# Nanobody design against MOR1-like

The target is the protein MOR1-like, from fabids.

Target sequence: MPRVLAGTNGPTDWNEALDIISFGSPEQSVEGMKVVCHELTQATNDPEGSAMDELIKDADRLVSCLANKVAKTFDFSLTGASSRSCKYVLNTLMQTFQNKRLAYAVKESTLDSLIIELLMWLLDERVPHMDDGSQLLKALNVLMLKILDNADRTSSFVVLINLLRPLDP

Starting nanobody, numbered sequentially rather than by an antibody scheme: QVQLQESGGGLVQAGGSLRLSCAASGTISSDNEMGWYRQAPGKEREFVATISYFGLSDYADSVKGRFTISRDNAKNTVYLQMNSLKPEDTAVYYCAVLNPRSPDDDYWGQGTQVTVSS

In silico complex, binder last:
């Protein structure tokens, strides 16, 4: 499978990875998510190095682009397509929120957007009927718990309280 | 420097079950998937199943619903529960640790034979 063609089809660094996640198709974005997961893992495994400090500065851009990609991958799979890109975006978010320093750095507004997106899909009656839908529901639930466990507790509390407020009648 | 040791292969009658295990030595990164591939005589090695560190799995269409992959991260071990086995499942089954950025850096076991008789 071609991953890099004339330097145009496969991302080679963090910024290229985020670009293809943001602007690529669900299938193209998988290659960007592989780069992101690798960089997150490398930074996590070297806590004395400066790599995590740099990633923390980009936490909101990372999480925002992944949150938007959740919707795009789920919409793609609802057409009857494979759920592979859904699994990759959820896995990348799990990798992101596994690191407590990075998870803590995500702003309240970013958490709010992400939690709302995940909850909407968790409650969507179509998801159980998607390719590997039961697996996707379990992953959404596990990810939600990981976010609540590792993200800033004050921000998480505010987001949850806002979800309990009555919606416009 | 990851070494993989498969076990659990053998001879079984059609409709039977087997459970393969694969223990990895060394450090496995959380961005690595673990999985199973198989190769029947005269055929190319084919994908069977993969599982991420976080438990997200994928299956070849030919085994979906019959095989279940699982992973114990504390033991660096992956399992393949194979139910409702068919003669066409006969193959050498290889454990793999998959590098998502570079397939050339994948680690492979030596394989374990699974033979399904009619």
């Amino acid at each position: 499978m071609p991953r890099v063609l004339a330097g145009t089809n496969g991302p080679t660094d963090w910024n290229e990875a985020l670009d293809i996640i943001s602007f690529g198709s669900p299938e193209q974005s998988v290659e960007g998510m592989k780069v992101v997961c690798h960089e997150l893992t490398q930074a996590t495994n070297d806590p004395e190095g400066s790599a995590m400090d740099e990633l923390i500065k980009d936490a909101d851009r990372l999480v925002s682009c992944l949150a938007n990609k959740v919707a795009k991958t789920f919409d793609f799979s609802l057409t009857g397509a494979s759920s592979r890109s859904c699994k990759y975006v959820l896995n990348t978010l799990m990798q992101t929120f596994q690191n407590k320093r990075l998870a803590y750095a995500v702003k309240e507004s970013t958490l709010d957007s992400l939690i709302i997106e995940l909850l909407m899909w968790l409650l969507d009656e179509r998801v159980p009927h998607m390719d590997d839908g039961s697996q996707l529901l379990k992953a959404l639930n596990v990810l939600m718990l990981k976010i609540l466990d590792n993200a800033d507790r004050t921000s998480s509390f505010v987001v949850l309280i806002n979800l309990l407020r009555p919606l416009d009648p | 420097q990851v070494q993989l040791q498969e076990s659990g292969g053998g001879l079984v009658q059609a409709g039977g079950s087997l459970r393969l295990s694969c223990a990895a030595s060394g450090t496995i990164s959380s961005d690595n998937e673990m999985g199973w591939y198989r190769q029947a005589p005269g055929k190319e090695r084919e994908f069977v199943a993969t599982i991420s560190y976080f438990g997200l799995s994928d299956y070849a269409d030919s085994v979906k619903g019959r095989f279940t992959i699982s992973r114990d991260n504390a033991k660096n071990t992956v399992y393949l529960q194979m139910n409702s086995l068919k003669p066409e499942d006969t193959a050498v089954y290889y454990c793999a640790v998959l590098n998502p950025r570079s397939p050339d850096d994948d680690y492979w076991g030596q394989g374990t034979q699974v033979t399904v008789s009619s």

All structures and binding effects here are computed, not measured, and may be mistaken.

## The loops around target His38

The first variant combines the binder mutations Ser30Ala, Tyr53Asp and Arg101Asn, and predicted affinity falls sharply. In the starting design, Ser30 hydrogen-bonds to target Gln95, while Arg101 lies against target Val35 and His38 and forms a salt bridge with Glu39. Alanine lacks the hydroxyl and asparagine the charge, but no reliable pose emerges to show which change matters.

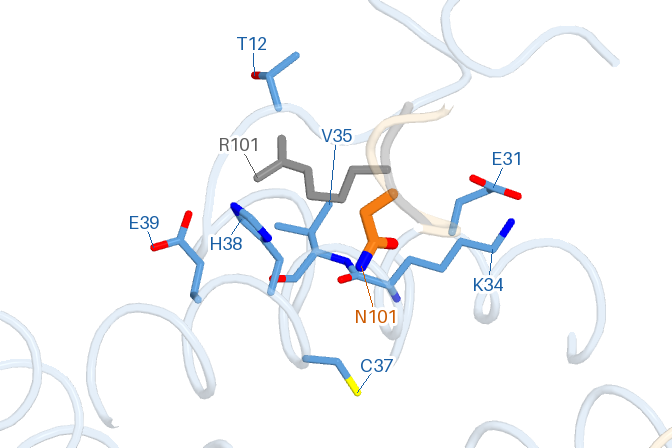
Arg101Asn laid onto the earlier pose near target Val35, His38 and Glu39, with the old side chain gray, the new one orange and target residues blue. These views use one predicted model apiece and draw its polar contacts as dashes; the description keeps to bonds found in a majority of the models.

With Phe54Pro, Leu56Phe and Arg101His, predicted binding is much weaker than at the start. Binder Phe54 normally touches target Met94, Gln95, Gln98 and Lys146, and Leu56 meets target Lys87, Asn91 and Ala139. Proline removes an aromatic ring and constrains the backbone, a plausible cost, though this variant also cannot be placed reliably.

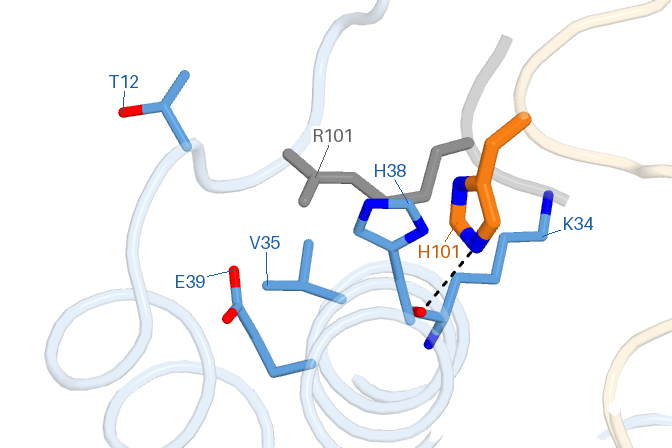
Arg101His beside target Lys34, Val35, His38 and Glu39.

Asp31Arg, Tyr53Ser and Asp58Tyr together are expected to reduce affinity greatly. Binder Asp31 had hydrogen-bonded to target His38, and Asp58 had paired with target Lys87. Removing both acids may be responsible, but the new pose is too uncertain to tell.

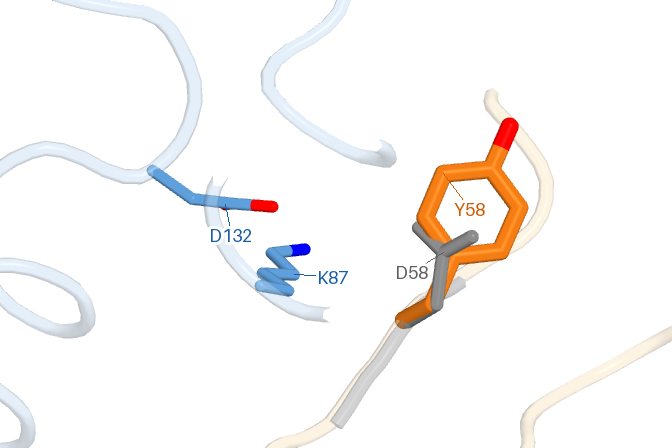
Asp58Tyr laid onto the earlier pose near target Lys87 and Asp132.

Under Asp31Ala alone, the modelled interface deteriorates markedly. The aspartate touched target Cys37, His38 and Thr41, whereas alanine reaches only Thr41 and cannot form the hydrogen bond to His38. This position appears to need more reach and polarity than a methyl group offers.

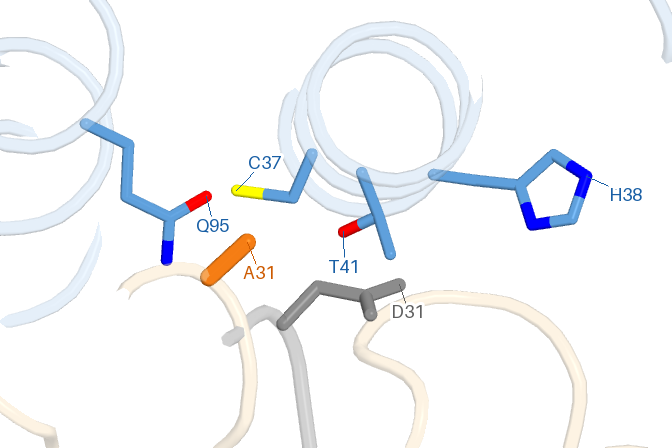
Asp31Ala with target Cys37, His38 and Thr41.

## CDR2 and the helix bearing Lys87 and Asn91

The next variant carries Ser52Asn, Gly55Gln and Pro103Asp, and its predicted affinity falls. Binder Asn52 preserves the hydrogen bond to target Asn91, and position 55 stays peripheral. Asp103, however, only grazes target Arg3, against which the proline rested. Binder Asp31 and Leu56 also lose their packing with target His38 and Ala139, respectively, suggesting a generally looser fit.

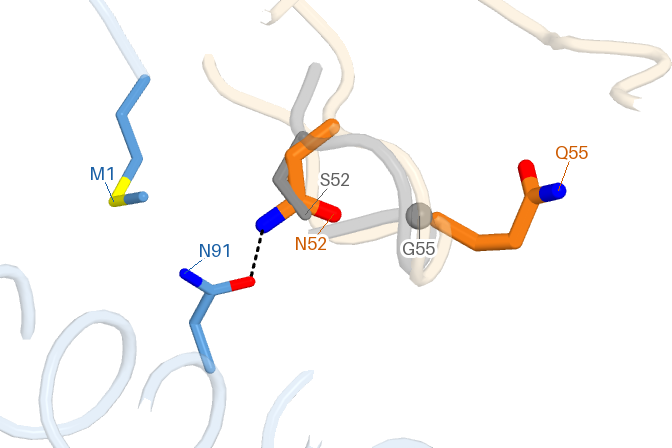
Ser52Asn and Gly55Gln with target Met1 and Asn91.

Pairing Phe54Trp with Pro100Phe makes predicted binding far weaker. Binder Trp54 gains a hydrogen bond to target Gln95 but loses Lys146, while Phe100 keeps target Lys34 and adds Tyr88. These contacts do not explain so large a decline; bigger rings and new interactions need not mean a better fit.

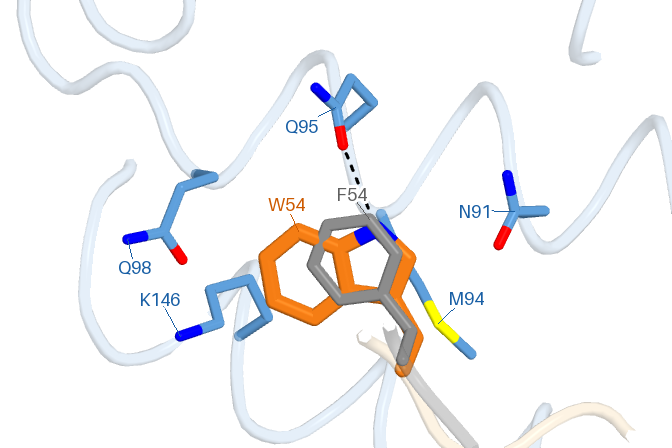
Phe54Trp among target Met94, Gln95, Gln98 and Lys146.

Ser57Ala, Asp58Glu and Asp104Glu are expected to enhance affinity, and this variant becomes the current lead. Binder Ala57 gives up a side-chain hydrogen bond to target Gln135 but keeps the backbone bonds to Lys87 and Gln135. Glu58 retains the salt bridge with target Lys87 and now also lies along Arg84 and Lys87, although target Asp132 remains close.

Binder residue 104 makes no lasting contact in either form. Elsewhere, binder Glu33 gains a hydrogen bond to target Tyr88, and Arg101 reaches target Lys34. The longer acid at 58 plausibly suits its basic neighbours, but no mutation is isolated.

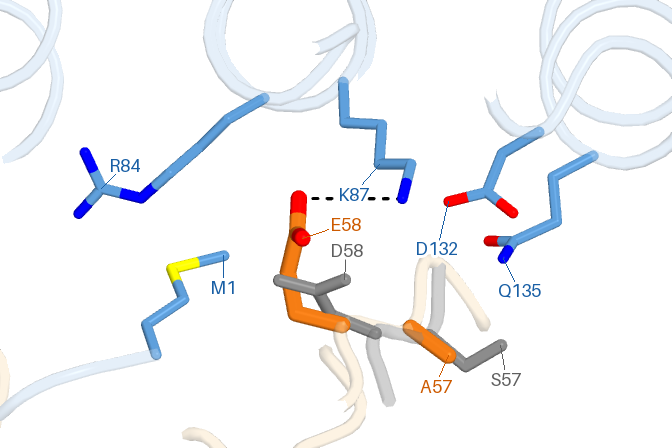
Asp58Glu and Ser57Ala near target Arg84, Lys87, Asp132 and Gln135.

## CDR3 and CDR1 near Val35 and Tyr88

Arg101Tyr raises predicted affinity and is carried forward into the current lead. Binder Arg101 had been touching target Lys34, Val35 and His38, by now without its Glu39 salt bridge; tyrosine keeps Val35 and His38. A neutral ring may cover this patch well while avoiding positive charge beside Lys34. Meanwhile, binder Ser30 gains a hydrogen bond to target Gln98, and Asp31 loses its bond to His38.

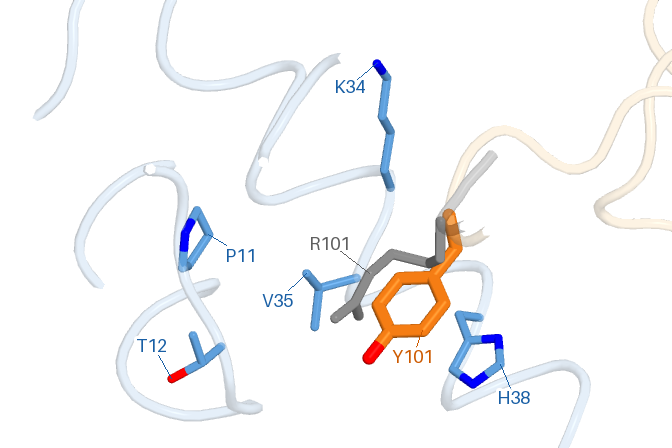
Arg101Tyr beside target Lys34, Val35 and His38.

Shortening an acid through Glu33Asp causes a steep fall in predicted affinity. In the current lead, binder Glu33 only brushes target Tyr88, and the aspartate instead brushes Met1. Binder Ser30 loses its bond to target Gln98, and Glu58 leaves target Arg84, so the effect may be indirect.

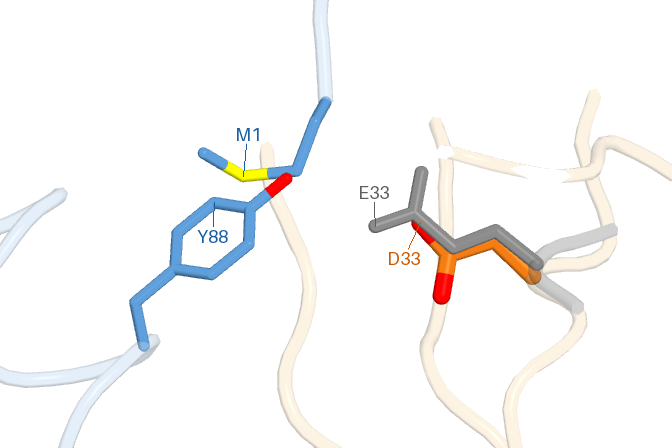
Glu33Asp with target Met1 and Tyr88.

## The CDR2 patch around Asn91, Met94 and Ala139

For Leu56Phe with Tyr59Trp and Leu98Pro, predicted binding is much weaker than for the current lead. Binder Leu56 had fitted against target Lys87, Asn91 and Ala139, Tyr59 had skimmed Gln135, and Leu98 had rested on Arg3. Extra bulk in CDR2 or a proline in CDR3 could be disruptive, but there is no dependable pose to distinguish them.

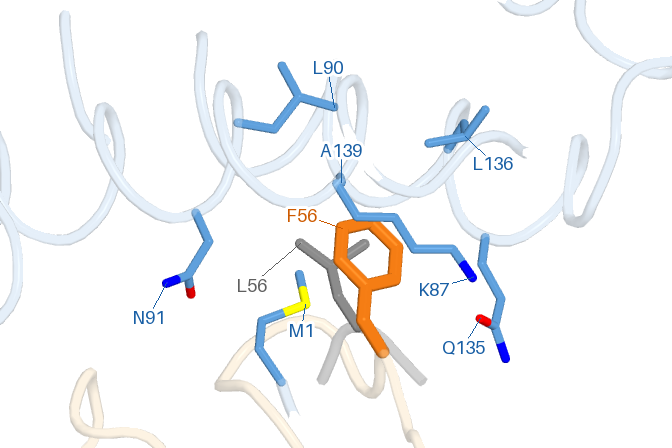
Leu56Phe among target Lys87, Leu90, Asn91, Gln135 and Ala139.

Ser52Asp by itself is expected to reduce affinity severely. Binder Ser52 hydrogen-bonds to target Asn91, and the aspartate variant has no trustworthy placement. Since neutral asparagine kept that bond earlier, the difficulty may lie in burying a charge here.

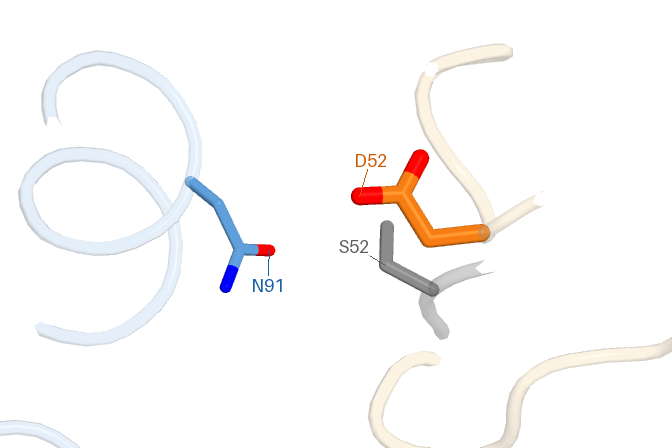
Ser52Asp beside target Asn91.

When Leu56Asn, Tyr101Val and Pro103Ser are combined, the modelled interface deteriorates greatly. The nanobody adopts a different pose, in which Asn56 and Ser103 have no persistent contacts. Binder Val101 leaves target Val35 and His38 for Lys87, Tyr88 and Asn91. Losing nonpolar surface at all three positions may undermine the original orientation.

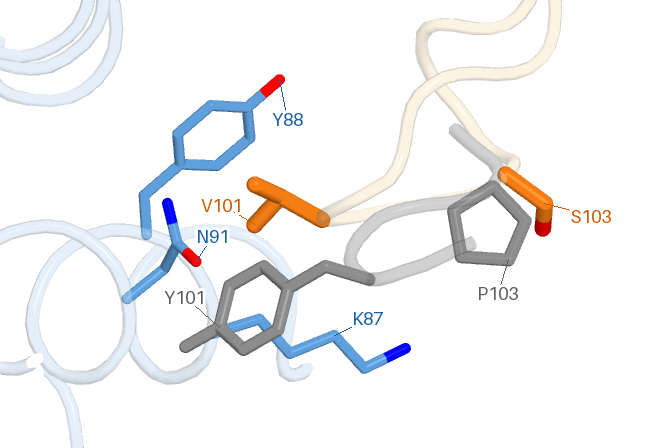
Tyr101Val and Pro103Ser with target Lys87, Tyr88 and Asn91, the old binder laid onto the new pose.

The single mutation Phe54Leu lowers predicted affinity dramatically. Binder Phe54 spans target Met94, Gln95, Gln98 and Lys146, whereas the leucine variant settles into no reliable pose. Hydrophobicity alone seems insufficient, and the flat ring's shape probably matters.

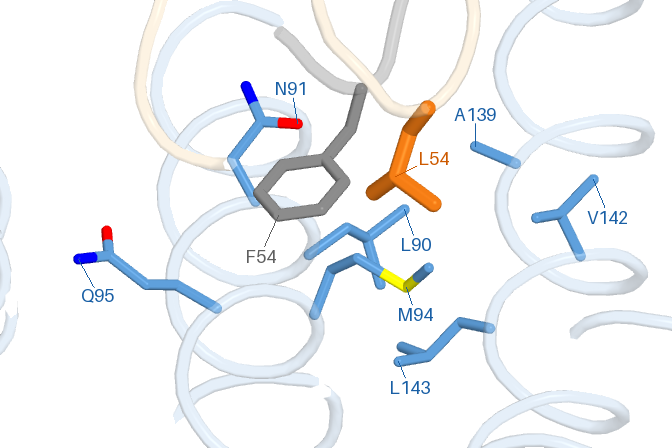
Phe54Leu near target Leu90, Asn91, Met94 and Gln95.

A variant joining Phe54Leu to Leu56Val and Leu98Gly also has far weaker predicted binding than the current lead. It shrinks binder side chains that faced target Met94, Ala139 and Arg3, respectively, and its placement is uncertain. Phe54Leu is damaging alone, so little can be inferred about the other mutations.

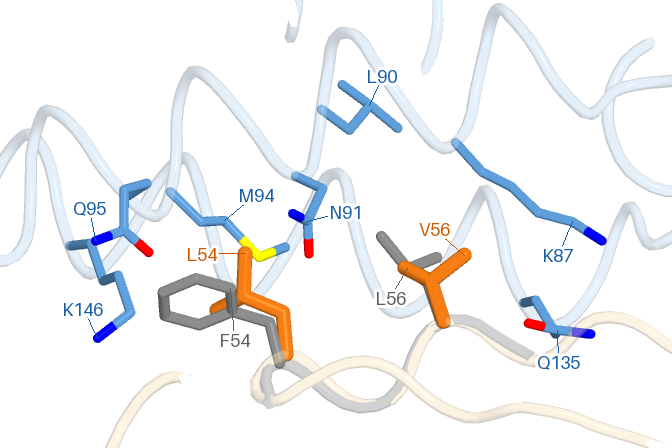
Phe54Leu and Leu56Val laid onto the earlier pose near target Lys87, Asn91, Met94 and Lys146.

With Leu56Phe and Asn99Phe, predicted affinity falls a long way. Binder Phe56 keeps the leucine's partners and adds target Leu90 and Gln135, but Phe99 loses the backbone hydrogen bond to target Arg3. Binder Ser30, Asp31 and Phe54 also part from target Gln98, Cys37 and Lys146, respectively. Either new ring could be shifting the surrounding loops.

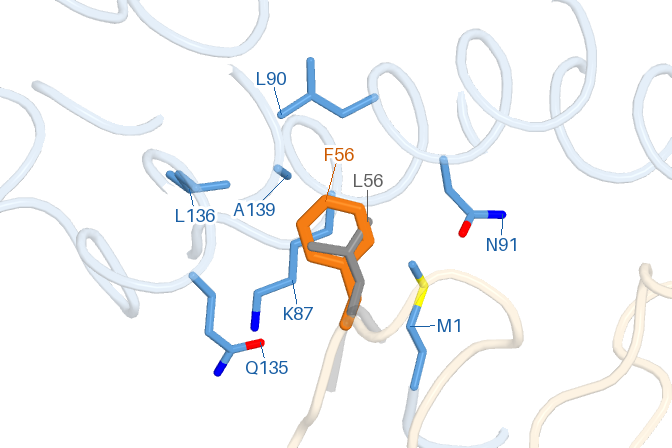
Leu56Phe with target Lys87, Leu90, Asn91, Gln135 and Ala139.

## CDR1 and CDR2 against the target helices

Introducing Asp31Glu together with Glu33Asp improves the modelled interface, and both mutations enter the current lead. Binder Asp31 had been touching target Cys37 and Thr41. Glu31 keeps Thr41 and trades Cys37 for packing and a hydrogen bond with His38, while Asp33 has no steady partner. Because Glu33Asp alone was harmful in the same background, the gain points to the longer reach of Glu31, though its effect without Asp33 is untested.

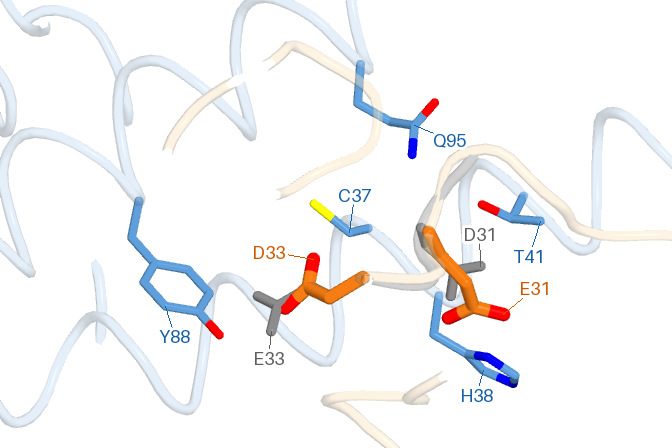
Asp31Glu and Glu33Asp near target Cys37, His38, Thr41 and Tyr88.

Leu56Val is expected to reduce affinity substantially. Binder Leu56 contacts target Lys87, Asn91 and Ala139, while the valine variant yields no dependable pose. Valine is shorter and branches next to the backbone, so it probably cannot fill the same space.

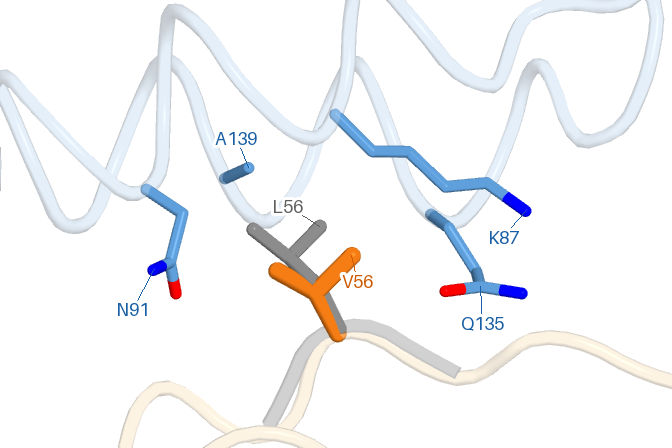
Leu56Val laid onto the earlier pose near target Lys87, Asn91 and Ala139.

## What the target asks of a binder

The best design carries Asp31Glu, Glu33Asp, Ser57Ala, Asp58Glu, Arg101Tyr and Asp104Glu. Its interface is modelled with confidence, and its predicted binding is much stronger than that of the starting nanobody.

Final sequence: QVQLQESGGGLVQAGGSLRLSCAASGTISSENDMGWYRQAPGKEREFVATISYFGLAEYADSVKGRFTISRDNAKNTVYLQMNSLKPEDTAVYYCAVLNPYSPEDDYWGQGTQVTVSS

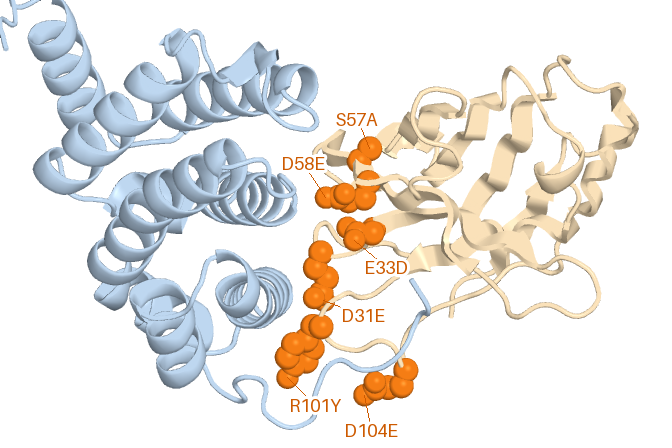
The final complex, with the target pale blue, the binder pale orange and side chains that differ from the start as orange spheres.

The predictions favor a closely fitted CDR2: phenylalanine at binder position 54 against target Met94, Gln95, Gln98 and Lys146, leucine at 56 between target Lys87, Asn91 and Ala139, and a small, neutral serine at 52 bonding to Asn91. Binder position 57 bonds to target Lys87 and Gln135 through its backbone, so alanine suffices. Glutamate at 58 suits target Arg84 and Lys87, and framework Lys64 pairs with target Asp131 and Asp132.

Around target His38, they favor a long acid at binder position 31 and tyrosine at 101, which also covers target Val35. The best design keeps Ser30 bonded to target Gln95 and Pro100 against target Lys34. It surrounds target Arg3 with binder Tyr37, Leu98, Asn99, Pro103, Asp106 and Trp108, although none is tested singly.

The clearest things to avoid in the binder are smaller side chains at 31, 54 and 56, a negative charge at 52, and aspartate at 33 without glutamate at 31. Larger rings at 54 or 56 also fare poorly, though only in combination with other mutations. Overall, the predictions favor matching side-chain length and shape to this surface over adding bulk.